Biochemist: The target is outer membrane protein X from Enterobacteriaceae: MHKFNLAAAFLFFGAFTMPVFASNSMSINYAAGKESGAEKMHGMNVIFKHDMGNFALVASGTYIQNTSGSGNSYLKNKYASIMPGLAINITQDINFYGLAGISCGSKMKPDQSHEIYGAAFGTGLFYNLTNNIQLNTGYELGLVDNKEIDTFIIGIGYLF

The starting minibinder is: SEEEVNFLKDYFREMVPYAEDIIREREADPGSSPESIGKFKIFRDSLEFTVAAVEASQAAQNQ

Computed backbone of the complex, before any changes:
Amino acid sequence: MHKFNLAAAFLFFGAFTMPVFASNSMSINYAAGKESGAEKMHGMNVIFKHDMGNFALVASGTYIQNTSGSGNSYLKNKYASIMPGLAINITQDINFYGLAGISCGSKMKPDQSHEIYGAAFGTGLFYNLTNNIQLNTGYELGLVDNKEIDTFIIGIGYLF
Amino acid sequence: SEEEVNFLKDYFREMVPYAEDIIREREADPGSSPESIGKFKIFRDSLEFTVAAVEASQAAQNQ
């Protein structure tokens, strides 16, 4: 798993070094996620889209957390992911995307922390509201230590 | 570049069997919820759909 996901992440970052005047976008999204039987986590997601005409390259990064307890008995839960992907044009204004990558979960206490890695999957839609404003909604599933973390994503992006 | 697109297509093709293995394991586990299994199927289908659409677009350009 690690060798496969890491190689994809490195190659994907290289794709964003070439400036173009196509309909690229950067979206900043609210992310709300939940592990079954646990309190909700909140945070943000950022998605980059690099348009290539008939389809696009996509990169997604997510970070959510919560904290429970207090003092020396608190527990802080964290979830993060990085997912490369592909987007396709459904219509002129609507793009569908699929994502696959890696996730990391962490449980932190005052004296210790534990980090666990896993897979992540995502899917969603971009909607071009104007020539410069894009709406984004999506859904992400992370697999960390045999636990499923469901994350809902919604936000606004800039087309440039 | 076309090289980066082709790499991601191959990456998705490898992730599809990975997702299918998870679905198979969950279907065999009586403790697994149908909702969990359905979620993995949605993501597996999403990966397959995007690859198929990109390939169709590439084939049309090369014809």

Structural biologist: Every structure and binding outcome here is computed, and none comes from measurement.

Biochemist: The first mutant has alanine in place of Val5, tryptophan in place of Arg26 and proline in place of Ser36. In helix 1, Val5 touches the target's Met52, Phe55 and Leu57, and Arg26 forms a salt bridge with its Glu148. Ser36, in helix 2, hydrogen-bonds to that glutamate. Is this a downgrade?

Structural biologist: Yes, a large predicted downgrade, with no reliable binding pose. Removing two polar partners of Glu148 may contribute, as may proline straining the helix.

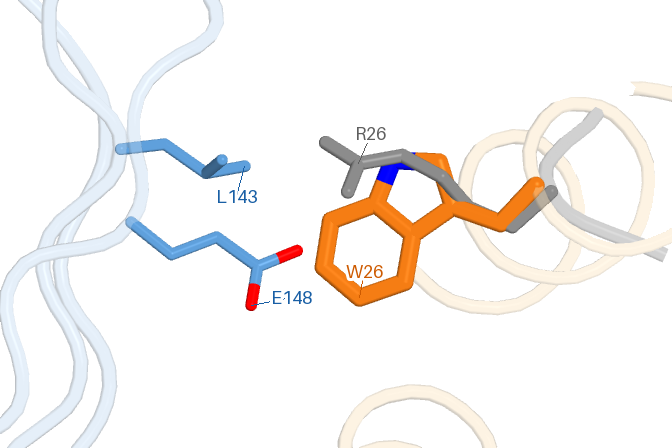
Tryptophan (orange) in place of Arg26 (gray), overlaid on the earlier pose, near the target's Leu143 and Glu148 (blue). Only one of the repeated predictions is pictured each time, with dashes for its possible hydrogen bonds; the text counts only contacts that most of the models share.

Biochemist: Take alanine in place of Lys39, methionine in place of Leu47 and asparagine in place of Gln61, all in helix 2. Lys39 pairs with the target's Glu148 and Asp150, Leu47 touches its Ala100 and Phe121, and Gln61 grazes its Asn54. Is affinity gained?

Structural biologist: No, predicted affinity falls sharply, and the binder's placement becomes uncertain. I suspect the lost positive charge beside two acidic residues.

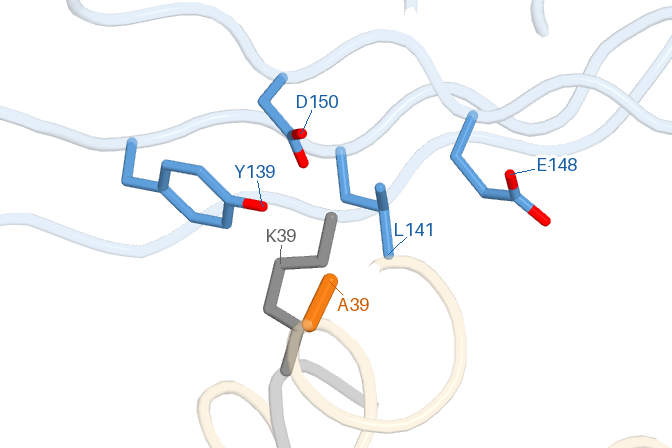
Alanine in place of Lys39, near the target's Glu148 and Asp150.

Biochemist: What about threonine in place of Ser1, phenylalanine in place of Met15 and glutamate in place of Arg26? Terminal Ser1 brushes the target's Met52, helix 1's Met15 touches its Phe4, Ala100 and Phe121, and Arg26 pairs with its Glu148. Is binding favoured or disfavoured?

Structural biologist: Strongly disfavoured in the prediction, with no trustworthy pose. Glu26 could repel the target's Glu148, though the mutations cannot be judged separately.

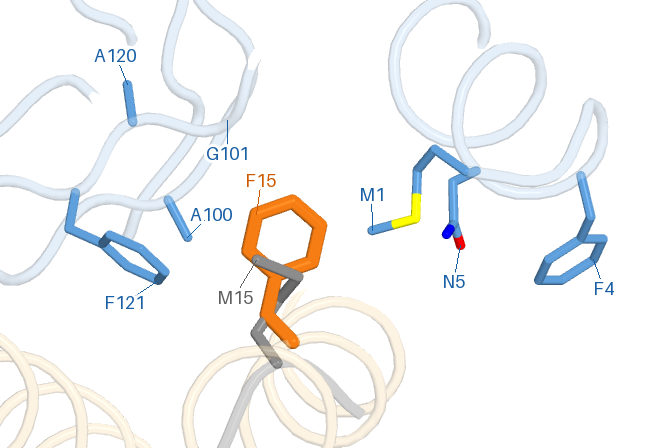
Phenylalanine in place of Met15, near the target's Phe4, Ala100 and Phe121.

Biochemist: Consider asparagine in place of Tyr11, leucine in place of Phe12 and phenylalanine in place of Leu47. Tyr11 hydrogen-bonds to the target's Ala100 backbone, Phe12 lies against its Gly85, Leu86, Gly98 and Leu99, and Leu47 meets Ala100 and Phe121. Does affinity mature?

Structural biologist: Yes, predicted affinity matures, making this the current lead. Asn11 has no stable contact and Leu12 loses Gly85, but Phe47 adds Gly98 and Leu99. Glycine and alanine leave room on a strand's surface, which the ring plausibly fills.

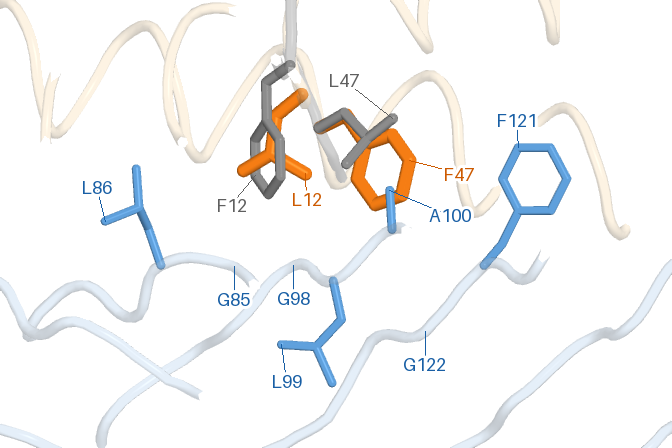
Leucine in place of Phe12 and phenylalanine in place of Leu47, around the target's Gly98 and Leu99.

Biochemist: In helix 2, try phenylalanine in place of Ile42, which has no lasting contact, and valine in place of Thr50, which touches the target's Leu86. Is that a step down?

Structural biologist: No, a predicted upgrade, and both carry forward. Phe42 reaches the target's Thr123 and Tyr139, while Val50 adds its Phe96. Broader nonpolar packing probably helps.

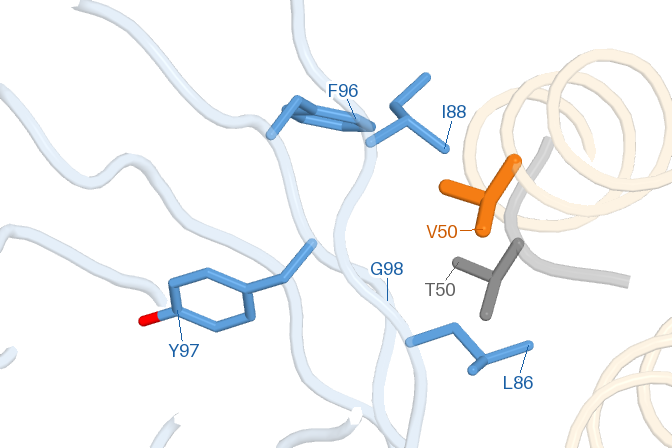
Valine in place of Thr50, near the target's Leu86 and Phe96.

Biochemist: Next come alanine in place of Glu4, arginine in place of Lys9 and tryptophan in place of Val50. The first two, in helix 1, skim the target's Leu57 and Leu86 respectively, while Val50 meets Leu86 and Phe96. Does affinity rise?

Structural biologist: No, computed affinity drops steeply. Ala4 and Arg9 remain peripheral. Trp50 trades Leu86 for several other residues, including Gly98, while the binder's Leu12, Phe42 and Ser46 lose contacts. Its bulk may crowd them.

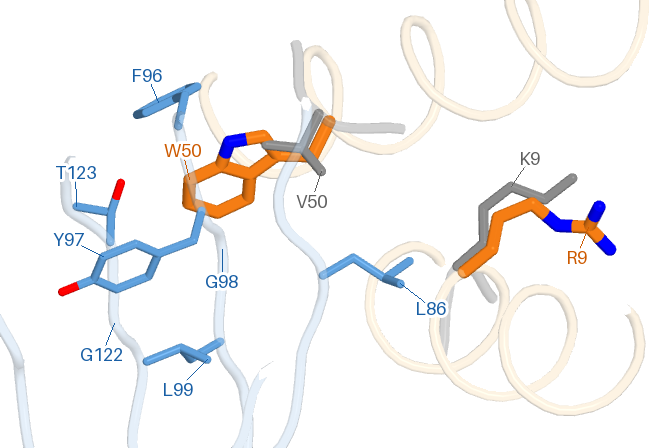
Tryptophan in place of Val50 and arginine in place of Lys9, near the target's Leu86, Phe96 and Gly98.

Biochemist: Suppose helix 1 has isoleucine in place of Glu4, glutamine in place of Leu12 and phenylalanine in place of Met15. Glu4 grazes the target's Leu57, Leu12 touches its Leu86, Gly98 and Leu99, and Met15 its Ala100 and Phe121. Which way does binding go?

Structural biologist: The prediction favours it, so this becomes the current lead. Ile4 stays marginal and Gln12 keeps only Gly98, but Phe15 adds the target's Phe4, Asn5 and Gly101, and the binder's Asn11 hydrogen-bonds to the Ala100 backbone. The ring may suit this shallow patch, suggesting it was not what hurt the third mutant.

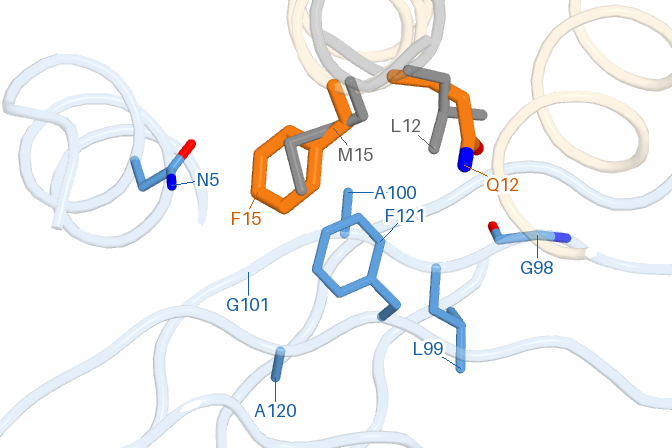
Phenylalanine in place of Met15 and glutamine in place of Leu12, near the target's Gly98, Ala100 and Phe121.

Biochemist: Also in helix 1, take tyrosine in place of Val5, tyrosine in place of Glu14 and phenylalanine in place of Tyr18. Val5 touches the target's Met52 and Phe55, Glu14 nothing consistently, and Tyr18 its His2, Ala119 and Phe121. Would that mature affinity?

Structural biologist: No, it badly erodes predicted affinity. Tyr5 loses Met52, Phe18 loses His2, and Tyr14 finds no partner. These small changes hardly explain so large a fall.

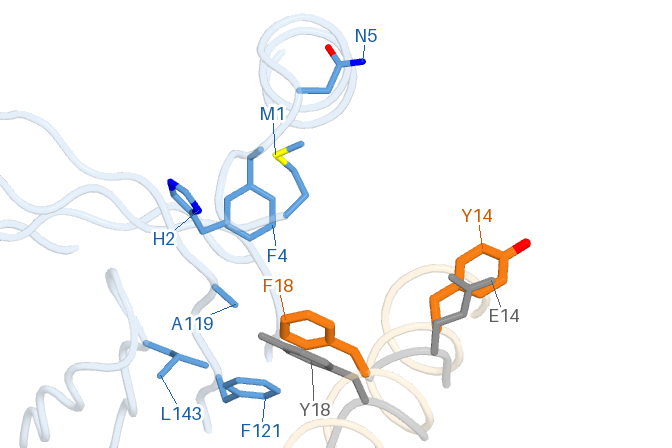
Phenylalanine in place of Tyr18 and tyrosine in place of Glu14, near the target's His2, Ala119 and Phe121.

Biochemist: Now tyrosine in place of Phe7, leucine in place of Tyr18 and isoleucine in place of Phe43. Helix 1's Phe7 touches the target's Ala8 and Phe12, Tyr18 its His2, Ala119 and Phe121, and helix 2's Phe43 spans Phe121 to Thr123, Tyr139 and Leu141. A downgrade?

Structural biologist: Yes, a severe one in the prediction. Tyr7 and Leu18 disengage, and Ile43 retains only Tyr139. Smaller aliphatic side chains probably cannot cover what the rings did.

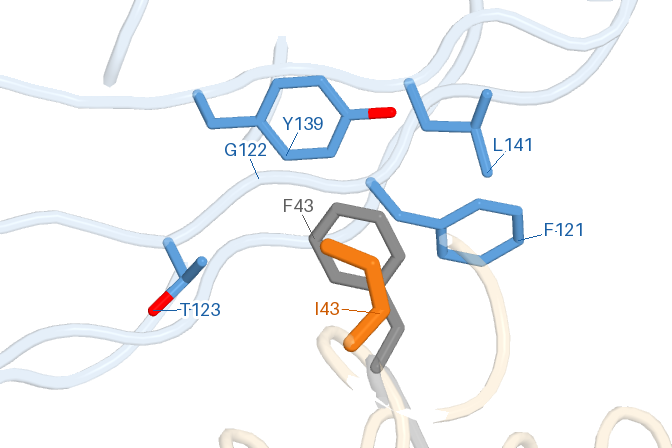
Isoleucine in place of Phe43, near the target's Phe121, Tyr139 and Leu141.

Biochemist: How about arginine in place of Tyr18, asparagine in place of Ala53 and alanine in place of Gln61? Tyr18 has those same partners, while in helix 2 Ala53 touches the target's Ile88 and Gln61 brushes its Met52 and Asn54. Any affinity gain?

Structural biologist: No, predicted affinity declines. Asn53 keeps Ile88, but Arg18 and Ala61 make no stable contact. A flexible, charged side chain seems a poor substitute for the ring beside Phe121.

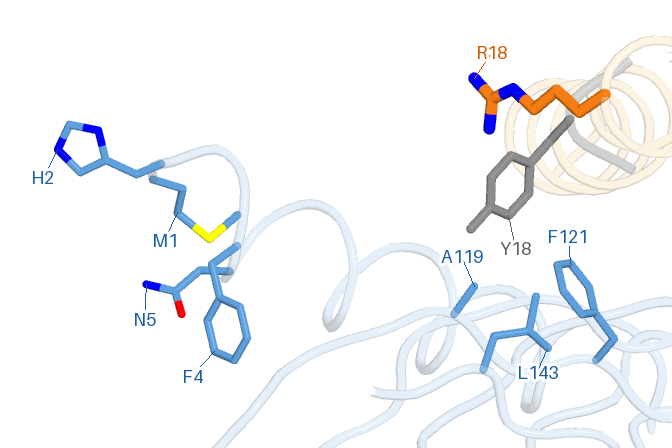
Arginine in place of Tyr18, near the target's Ala119 and Phe121.

Biochemist: And just isoleucine in place of Phe43, which bridges the target's Phe121 and Tyr139 strands, with alanine in place of peripheral Gln61? Is binding favoured?

Structural biologist: It is disfavoured in the model. Ile43 holds Phe121, Tyr139 and Leu141 but loses Gly122 and Thr123, and Ala61 disengages. The missing ring is the likelier cause, although both mutants with Ala61 slip.

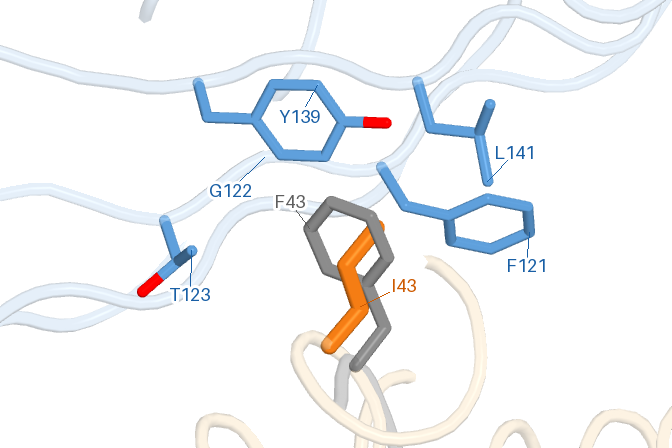
Isoleucine in place of Phe43, near the target's Gly122, Thr123 and Tyr139.

Biochemist: Try tyrosine in place of Phe7, which touches the target's Ala8 and Phe12, and leucine in place of Phe15, which covers its Phe4, Asn5, Ala100, Gly101 and Phe121. Is that affinity-maturing?

Structural biologist: No, computed affinity erodes greatly. Tyr7 keeps only Ala8, Leu15 only Phe4 and Ala100, and the binder's Asn11 loses its hydrogen bond. Leucine may underfill the site, though Tyr7 could share the blame.

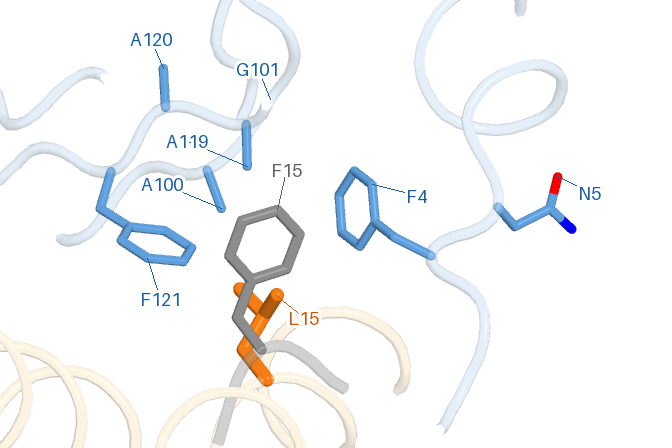
Leucine in place of Phe15, near the target's Ala100, Gly101 and Phe121.

Biochemist: Consider arginine in place of Asn11, histidine in place of Lys39 and isoleucine in place of Val54. Asn11 bonds to the target's Ala100 backbone, Lys39 pairs with its Glu148 and Asp150, and helix 2's Val54 touches its Phe55 and Leu86. Is this a step down?

Structural biologist: Yes, a big predicted step down, with no dependable pose. Histidine is shorter than lysine and mostly uncharged, so lost salt bridges are again a plausible cause.

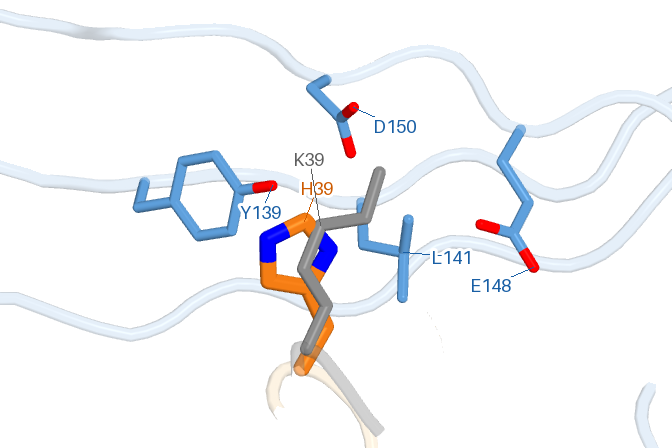
Histidine in place of Lys39, near the target's Glu148 and Asp150.

Biochemist: Take tyrosine in place of Phe15, arginine in place of Tyr18 and arginine in place of Phe47. All three rings touch the target's Phe121, and Phe47 also covers its Gly98 to Ala100. Does affinity improve?

Structural biologist: No, modelled affinity falls a long way. Tyr15 and Arg47 hydrogen-bond to the target's backbone at Gly101 and Gly122 respectively, but both arginines lose Phe121. Those bonds probably cannot repay putting charge on a nonpolar surface.

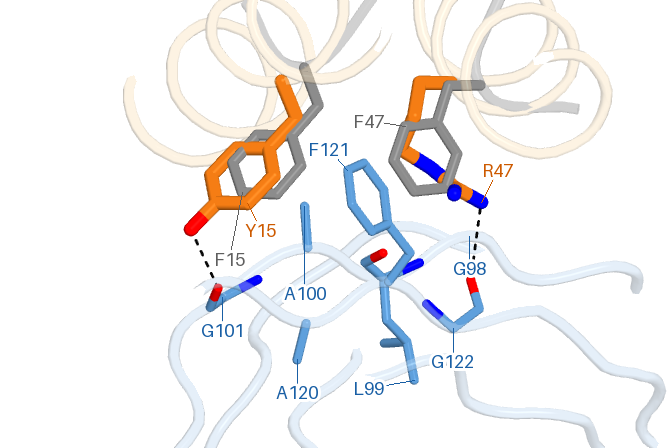
Tyrosine in place of Phe15 and arginine in place of Phe47, near the target's Gly101, Phe121 and Gly122.

Biochemist: What of leucine in place of Gln12, arginine in place of Pro17 and asparagine in place of Ala53? Gln12 touches the target's Gly98, helix 1's Pro17 has no regular partner, and Ala53 meets the target's Ile88. Favoured or disfavoured?

Structural biologist: Favoured in the prediction, and all three join the current lead. Leu12 regains Leu86 and Leu99, a sensible nonpolar match, and Asn53 keeps Ile88. Arg17 stays off the target, but removing proline may steady the helix.

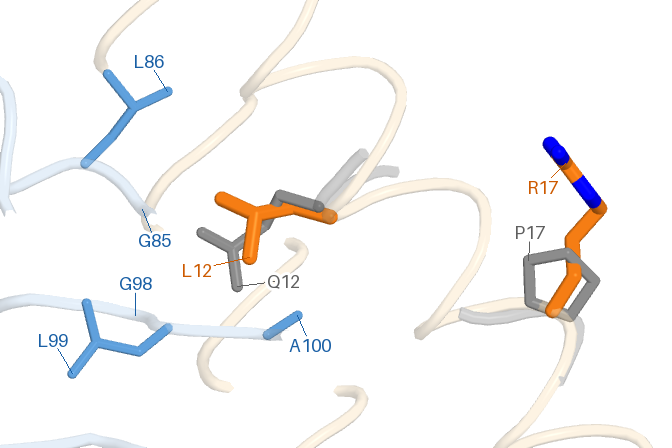
Leucine in place of Gln12 and arginine in place of Pro17, with the target's Leu86 and Leu99.

Biochemist: Now phenylalanine in place of Leu8, glutamine in place of Arg26 and histidine in place of Asn53. Helix 1's Leu8 touches the target's Pro84 and Leu86, Arg26 pairs with its Glu148, and Asn53 meets its Ile88. Does affinity mature?

Structural biologist: No, predicted affinity stays about flat, so the current lead stands. Phe8 adds Leu57 and Gly85, His53 keeps Ile88, and Gln26 gives up the salt bridge. Gain and loss may cancel, or both may be minor.

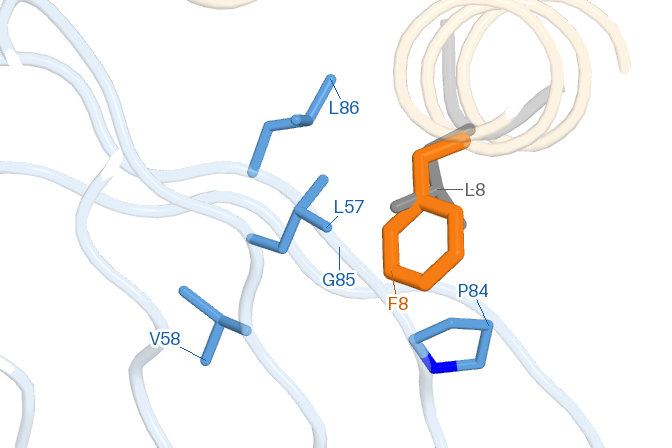
Phenylalanine in place of Leu8, near the target's Leu57, Pro84 and Leu86.

Biochemist: Which design is best overall?

Structural biologist: The fifteenth mutant, predicted to bind far better than the start: SEEIVNFLKDNLREFVRYAEDIIREREADPGSSPESIGKFKFFRDSFEFVVANVEASQAAQNQ

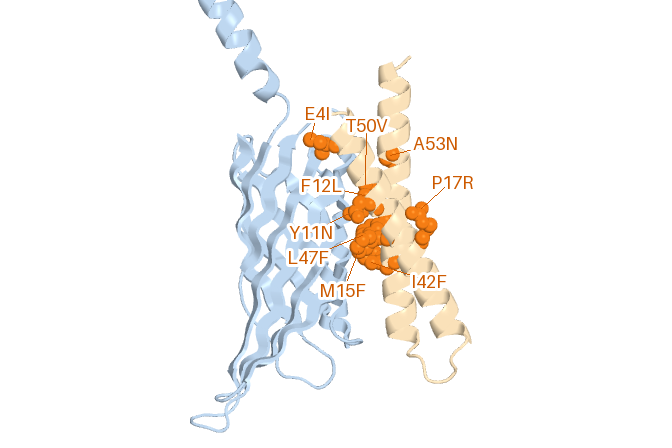
The final complex, with the target pale blue, the binder pale orange and side chains that differ from the start as orange spheres.

Biochemist: What does this target want from a binder?

Structural biologist: The predictions favour two helices laying nonpolar side chains across its strands. Binder rings at 15, 18, 40, 43 and 47 surround the target's Phe121, with phenylalanine preferred at 15, 43 and 47 and tyrosine at 18. Phe42 extends that cover to the target's Tyr139, while the binder's Leu12 and compact Val50 suit the target's Leu86. At the acidic edge, the binder's Lys39 pairs with the target's Glu148 and Asp150, supported by binder residues Ser36 and the seemingly more replaceable Arg26.

Most mutations come in groups, so individual preferences remain inferences. Still, the predictions argue against shrinking the central rings or swapping them for arginine, putting tryptophan at 50, removing the charge at 39, or placing an acid opposite the target's Glu148.